The binder covers a surface of the lipoprotein LppU from Mycobacteroides chelonae that is made mostly of strands and the loops around them, with a short stretch of helix. It is a helical minibinder of 94 residues. All structures and outcomes here come from a computer model, and however plausible, they have not been checked by experiment.

The target sequence is: MLPRQYPDPAQKASTANTAAPVGACAQLGGTTAHSTLSVVPCDSERSNVKIIQQVRHPRECVRDADQSYYHNGPDGQWTACLDYAWQTSRCLAISPGKIINVACGDPAIPNKEKPVRVFRNVNHTHDCAQGGFAHPVRLYTICTETQP

The starting binder is: MSEKKKELIKERRELLDELLEEVKKNPEMYEKFKEFLNRLNKRELIKLEEVMQIAEEAKKGTILEEVGELFLEGLIDETEEVIKMFKKFIEENQ

A model of the two together, with the target as the first chain:
């Protein structure tokens, strides 16, 4: 019996282009085991990720992607590779399996990160006063400040 | 849940515990370690915390059935660089 070949990546990208267009902002929700991805306006209070790549398998995402969303359904398998979608006046509360767009001053929500600077052509967080999120392959760093 | 997933999580948790114990033996090293943590890429720390959370739930036997093997292997791979930095920190501060 001949081994099954993987489908043409262009065909799978066509399905992912409808559900997860590269460049779109989205709400990544649900749980680690049962996640959801819904495209939303980038200035929405629901926006927590930005789609940077469409690949078949999560291991194919660029190594400095912030997150991924894996879809395995009757229409096939695809992966959206994701960065956190920072907004200047908002925070992201980031914890294992959860990314929530929140007001930076909300006292009920822990682990809030406020974006304070973007460095281009930098692969580290050394110039960030309170650290941040480095992207050493794509060479940009988001400095963040943890909010009370 | 496959024995492979259980073994990967157990190995990673034991390694992290061992490294943390080594740091805690020396109060001066521990203070420097806190500064070291503040300068790390926060994405890597979040991923490491996720591994620790999954390991804790694995003792209960509930979450590992829901977590895919390829996802878990990828997560463990992503924390490998942080562990190398921990080992290097310990070597440089002994």
């Amino acid at each position: 019996m001949l081994p099954r070949q993987y489908p043409d990546p262009a065909q799978k990208a066509s399905t992912a282009n409808t559900a997860a267009p590269v460049g779109a902002c989205a709400q990544l929700g649900g749980t680690t085991a049962h996640s959801t991805l819904s495209v939303v306006p980038c200035d929405s209070e629901r926006s927590n990720v930005k789609i940077i790549q469409q690949v078949r398998h999560p291991r194919e995402c660029v190594r400095d992607a912030d997150q991924s969303y894996y879809h395995n359904g009757p229409d096939g398998q695809w992966t959206a590779c994701l960065d956190y979608a920072w907004q200047t006046s908002r925070c992201l509360a980031i914890s294992p399996g959860k990314i929530i767009n929140v007001a930076c001053g909300d006292p009920a929500i822990p682990n809030k990160e406020k974006p304070v600077r973007v460095f281009r052509n930098v692969n580290h967080t050394h110039d960030c006063a309170q650290g941040g999120f480095a992207h050493p392959v794509r060479l940009y760093t988001i400095c963040t400040e943890t909010q009370p | 849940m496959s024995e492979k997933k259980k073994e990967l999580i157990k190995e990673r948790r034991e390694l992290l515990d061992e490294l943390l114990e080594e740091v805690k033996k020396n109060p001066e090293m521990y203070e420097k370690f806190k500064e070291f943590l503040n300068r790390l890429n926060k994405r890597e720390l979040i991923k490491l915390e996720e591994v620790m959370q999954i390991a804790e739930e694995a003792k209960k036997g509930t979450i590992l059935e829901e977590v895919g093997e390829l996802f878990l292997e990828g997560l463990i791979d992503e924390t490998e660089e942080v562990i190398k930095m921990f080992k290097k920190f310990i070597e440089e501060n002994q």

Each candidate is made from the best design so far, called the template, and compared with it. Mutations are always in the binder.

Problem: Binder Ile46 packs against the target's Ile94 and Phe133, and binder Glu49 against its Pro96. What does I46A/E49G do?

Solution: The candidate ranks far worse, and the model cannot place it reliably. Alanine probably leaves the hydrophobic patch uncovered, while glycine removes a side chain and may loosen the helix. Either could be responsible.

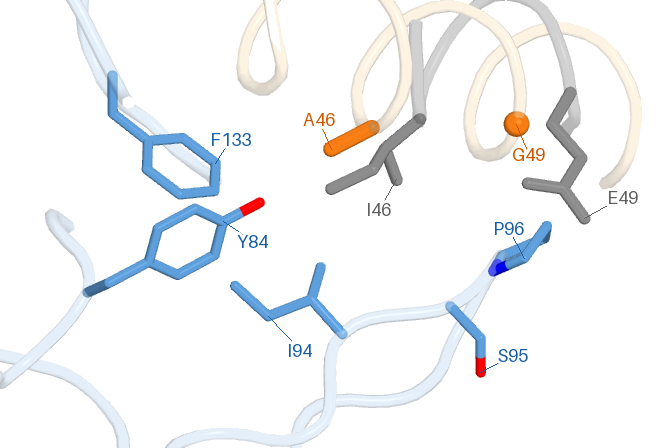
I46A/E49G near target Ile94, Pro96 and Phe133, with old side chains in gray, new ones in orange and target residues in blue. Here and below, any dashes link polar atoms that lie close in one sampled model; the discussion ignores those that don't recur across predictions.

Problem: The starting design remains the template, with Glu49 on target Pro96 and Phe71 on target Thr32. How does E49D/F71V fare?

Solution: It comes out behind in the prediction and is dropped. Its position on the target is uncertain too. Both replacements are shorter and less suited to helices, so lost reach or stability may be the cause.

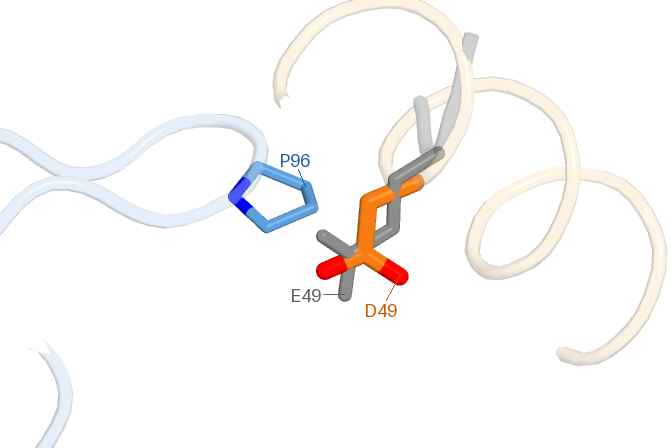
E49D beside target Pro96.

Problem: Binder Arg43 lies against target Asp64, Asp66 and Phe133, forming a salt bridge to Asp66 and a hydrogen bond to the backbone of Ala134. What follows from R43L?

Solution: This single mutation is predicted to impair binding severely and is rejected. No dependable binding mode emerges. Leucine offers neither charge nor side-chain hydrogen bonds, which this acidic spot seems to require.

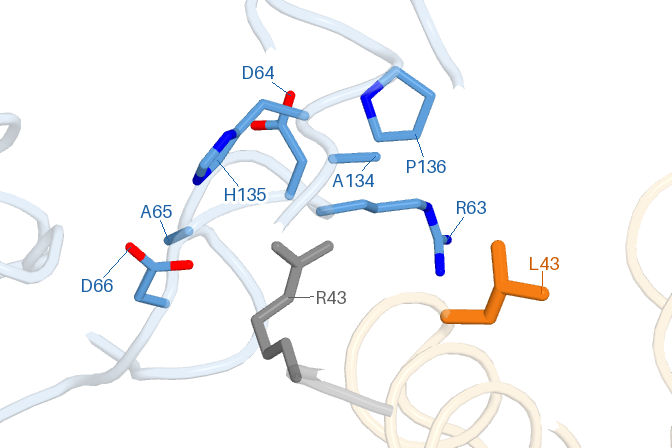
R43L, laid onto the earlier design's pose, near target Asp64, Asp66 and Ala134.

Problem: Binder Asn38 only grazes target Gln130 and Gly131. What is the effect of N38R?

Solution: The candidate ranks better and becomes the template. Arg38 has no lasting contact with the target, the binder shifts, and its Lys47 loses a hydrogen bond to target Gln67. The contacts do not explain the gain, though arginine may suit the binder's helix better than asparagine.

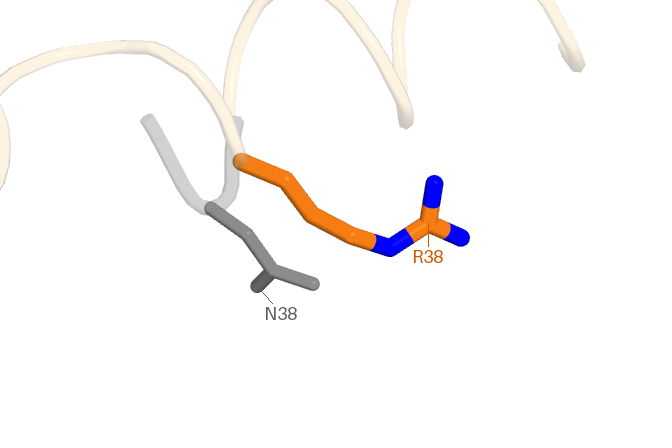
N38R, with no target residue close enough to draw.

Problem: Binder Val51 brushes target Leu2. How does V51I compare?

Solution: It is inferior by the score, so valine stays. Ile51 finds no steady partner, and as the binder moves, its Val67 leaves target Ala33. The added methyl group may disturb the way the helices sit together.

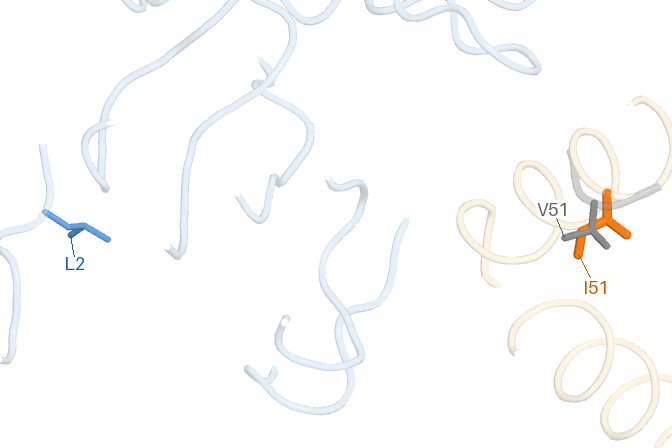
V51I near target Leu2.

Problem: Binder Glu73, which starts out in a salt bridge with target Arg59, hardly reaches it in this template. What happens with E73N?

Solution: The ranking is about the same, and the template stands. Asn73 is equally marginal, while binder Ile54 gains packing on target Thr32 and binder Glu66 a hydrogen bond to target His34. A charge so loosely engaged probably contributes little.

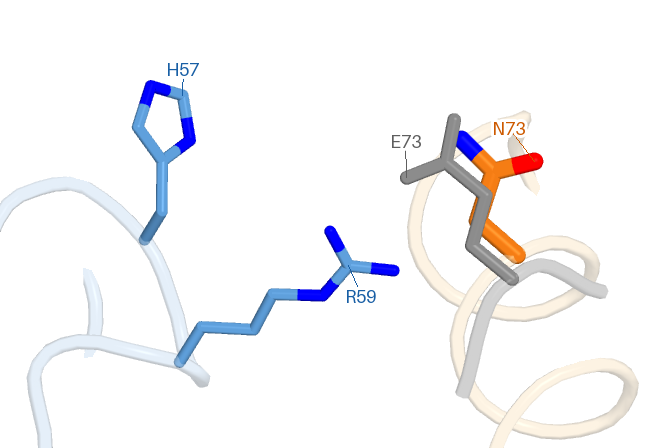
E73N near target His57 and Arg59.

Problem: Binder Gln53 rests on target Pro96, and binder Leu70 on target His57 and Tyr70. What does Q53E/L70N bring?

Solution: The pair is expected to help, and both mutations are carried forward. Glu53 still rests on Pro96. Asn70 packs against target Pro58 and Tyr70 and hydrogen-bonds to the tyrosine, while binder Glu73 settles against target Arg59. A small amide may suit this partly polar surface, although neither mutation is tested alone.

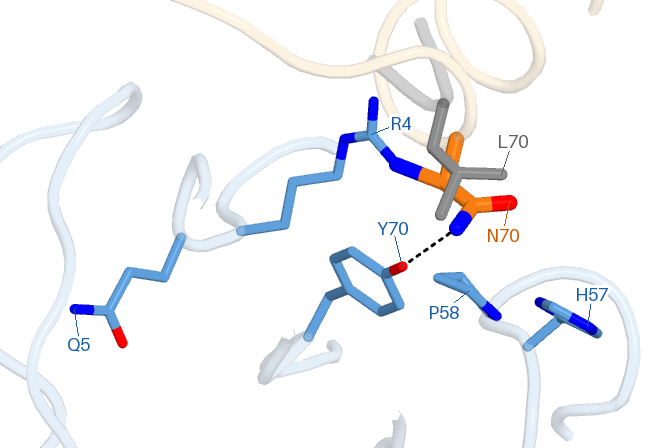
L70N among target His57, Pro58 and Tyr70.

Problem: Binder Asn70 now engages target Pro58 and Tyr70, and binder Leu75 packs on target Leu2. What comes of N70D/L75I?

Solution: The candidate falls far behind in the prediction and is discarded. Ile75 keeps its contact, but Asp70 turns to target His57, packing and hydrogen-bonding there instead. Farther away, binder Arg43 loses its salt bridge to target Asp66. The new charge may pull the binder out of register, or the branched isoleucine may strain its helix.

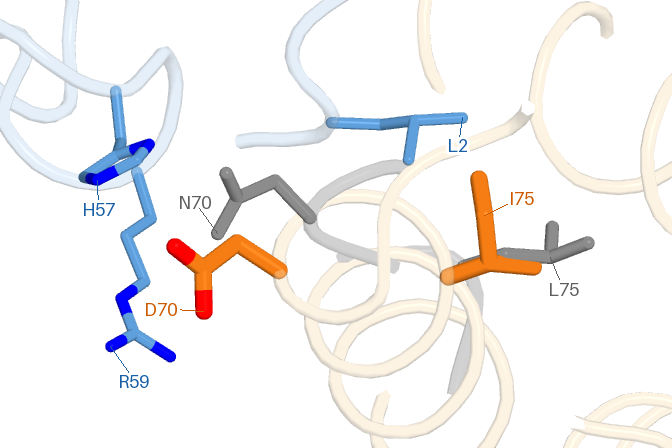
N70D/L75I near target Leu2, His57 and Arg59, with the old binder laid onto the new pose.

Problem: Binder Gly68 sits in a loop, without regular contact with the target. What does G68W change?

Solution: It is expected neither to help nor to hurt, and it is not kept. Trp68 also stays off the target. The binder shifts, its residues 39 and 40 gaining backbone hydrogen bonds to target Thr125 while its Arg43 loses those to target Asp64 and Ala65. Gains and losses may cancel.

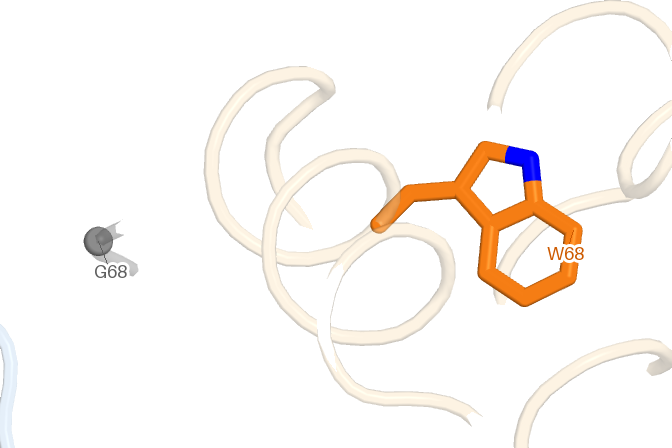
G68W, with the old binder laid onto the new pose and no target residue close enough to draw.

Problem: Binder Lys42 packs along target Glu113 and Gly131 to Phe133, with a salt bridge to Glu113 and hydrogen bonds to Gln130, Gly132 and Thr144. Binder Leu72 has no stable target partner. How does K42R/L72F rank?

Solution: It ranks much worse, leaving the template as it is. Arg42 retains the salt bridge and hydrogen bonds but no longer packs against the glycines, and Phe72 stays off the target. Arginine's broad tip may fit less snugly, or phenylalanine may crowd the binder itself.

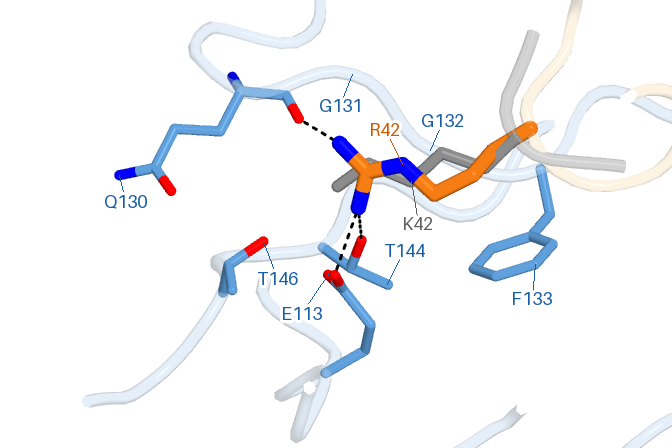
K42R among target Glu113, Gly131, Gly132, Phe133 and Thr144.

Problem: Binder Glu66 skims target Ala33 and His34, and binder Val67 packs on Ala33. What is the result of E66W/V67F?

Solution: The mutations are expected to hurt badly, and neither is retained. Trp66 reaches target Pro7 and Phe67 remains on Ala33, but binder Asn70 loses its packing on target Pro58 and Tyr70. The large rings may prop this side of the interface open.

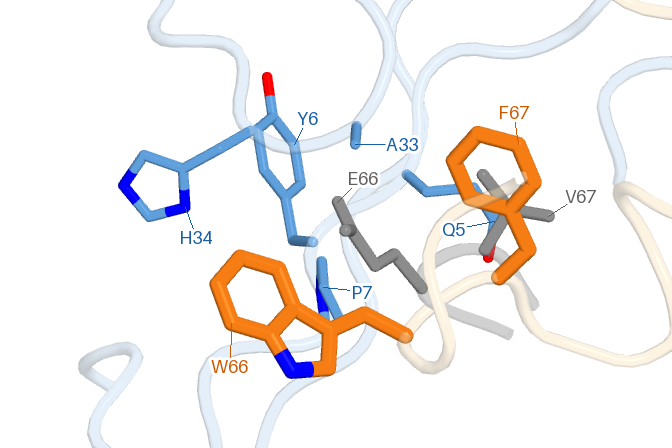
E66W/V67F near target Pro7, Ala33 and His34.

Problem: Binder Leu40 makes no consistent contact with the target. Where does L40E lead?

Solution: It is predicted to improve binding and gives the new template. The backbones of binder Glu40 and Arg39 hydrogen-bond to target Thr125. Binder Lys42 adds a bond to the backbone of target Thr144, and binder Ile46 reaches target Tyr84. Since Glu40 binds through its backbone, the side chain probably acts indirectly, perhaps by letting this end of the helix settle.

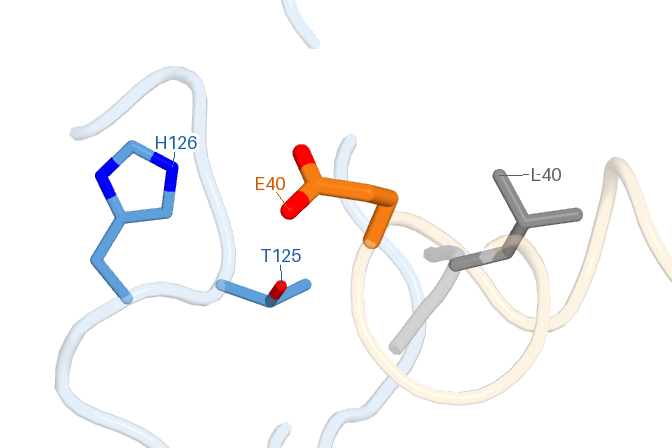
L40E beside target Thr125 and His126.

Problem: Neither Ile54 nor Glu81 of the binder holds a steady target contact in this template. What does I54V/E81F do?

Solution: The candidate comes out level in the prediction and is not adopted. Val54 just brushes target Leu2, Phe81 stays clear, and binder Glu73 loses a backbone hydrogen bond to target Arg59. Both positions seem tolerant in this arrangement.

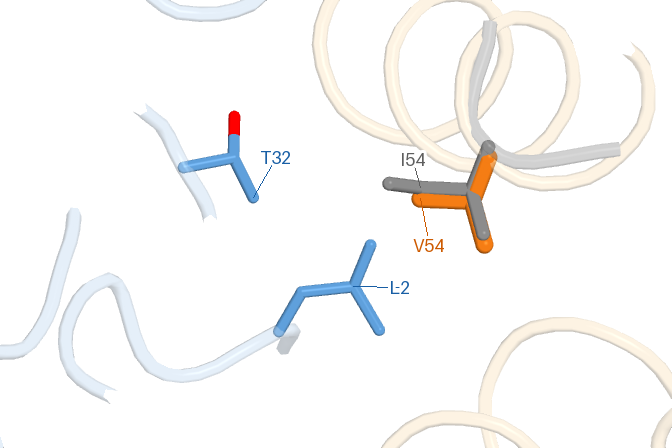
I54V near target Leu2 and Thr32.

Problem: Binder Glu50 packs on target Pro96, while binder Glu81 is off the interface. How does E50Q/E81F fare?

Solution: It is superior by the score, and both mutations join the template. Gln50 packs on target Thr32 and Pro96 and hydrogen-bonds to target Gln67, while Phe81 again finds no partner. The binder shifts, bringing its Glu53 to Thr32 and its Ile54 to Thr32 and Ala33, as its Phe71 leaves target Leu2, Pro3 and Thr32. Glutamine, a neutral donor and acceptor of hydrogen bonds, is the likelier contributor, since E81F brought no gain alongside I54V, but it is not tested alone.

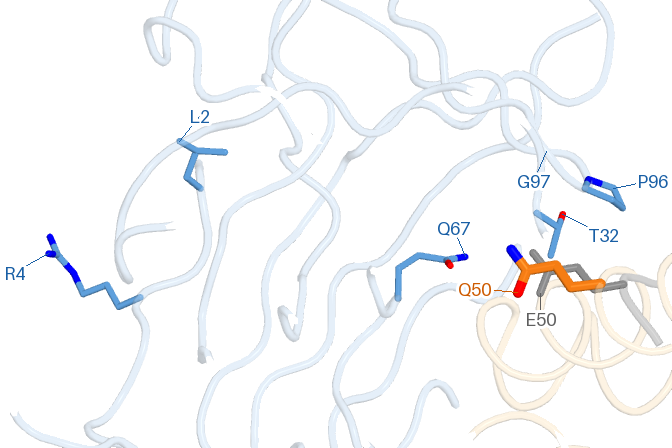
E50Q among target Thr32, Gln67 and Pro96.

Problem: Binder Gly74 lies just within reach of target Pro58 and Tyr70. What follows from G74M?

Solution: The mutation is predicted to impair binding, so glycine stays. Met74 packs on target Arg59, and binder Glu73 forms a salt bridge there. However, binder Asn70 loses target Pro58, binder Ile54 loses target Ala33, and binder Lys42 loses its bond to target Thr146. The added bulk may tilt the binder away from more valuable contacts.

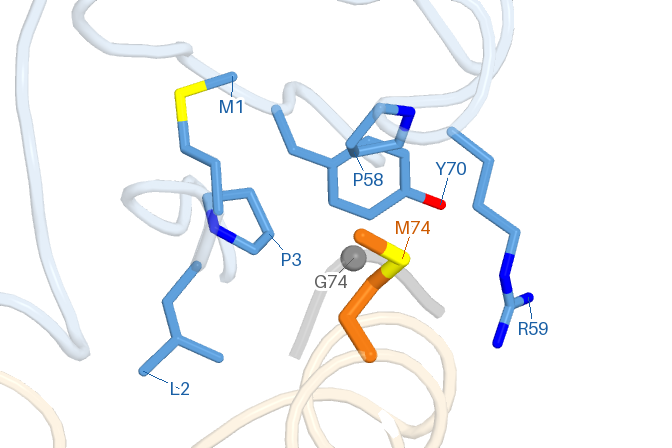
G74M near target Pro58, Arg59 and Tyr70.

Problem: Binder Gln50 spans target Thr32, Gln67 and Pro96. What is the effect of Q50S?

Solution: The candidate ranks worse and is set aside. Ser50 scarcely reaches Pro96 and makes no bond to Gln67. The binder moves, its Glu53 letting go of Thr32 and its Ile54 and Ile63 of target Ala33. Serine is probably too short, which suggests that length matters here as well as polarity.

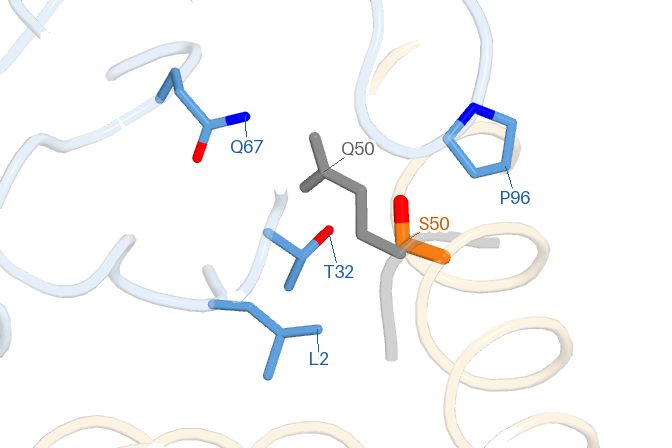
Q50S near target Thr32, Gln67 and Pro96.

The best design overall carries N38R/L40E/E50Q/Q53E/L70N/E81F. It ranks far better than the start, and its interface is predicted with confidence.

Its sequence is: MSEKKKELIKERRELLDELLEEVKKNPEMYEKFKEFLRRENKRELIKLEQVMEIAEEAKKGTILEEVGENFLEGLIDETEFVIKMFKKFIEENQ

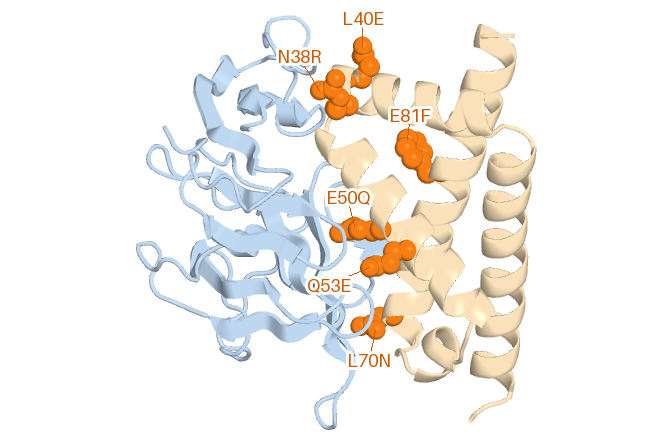
The final complex, with the target in pale blue, the binder in pale orange and side chains that differ from the start as orange spheres.

The predictions favor a binder anchored by one helix. It carries Lys42 against target Glu113 and Gly131 to Phe133, Arg43 against target Asp64 and Asp66, and hydrophobic Ile46 on target Tyr84, Ile94 and Phe133. Of these, only Arg43 is tested alone. Just before this helix, the backbone of binder residues 39 and 40 bonds to target Thr125, with glutamate preferred to leucine at 40. Arginine is favored at 38, despite having no steady contact.

Farther along, the model prefers a long, neutral, polar side chain at binder position 50, reaching target Thr32, Gln67 and Pro96, with Glu49 and Glu53 also resting on that proline. Binder Ile54, Ile63, Val67 and Phe71 cover target Ala33. Near target Pro58 and Tyr70, the favored design has a small amide at 70 and glycine at 74.

The predictions argue against leucine at binder position 43, serine at 50, and extra bulk at 51 or 74. Paired mutations also advise caution over shortening 46, 49 or 71, arginine at 42, aspartate at 70, and large rings at 66 and 67. A new contact appears to be worth little if it unseats those already in place.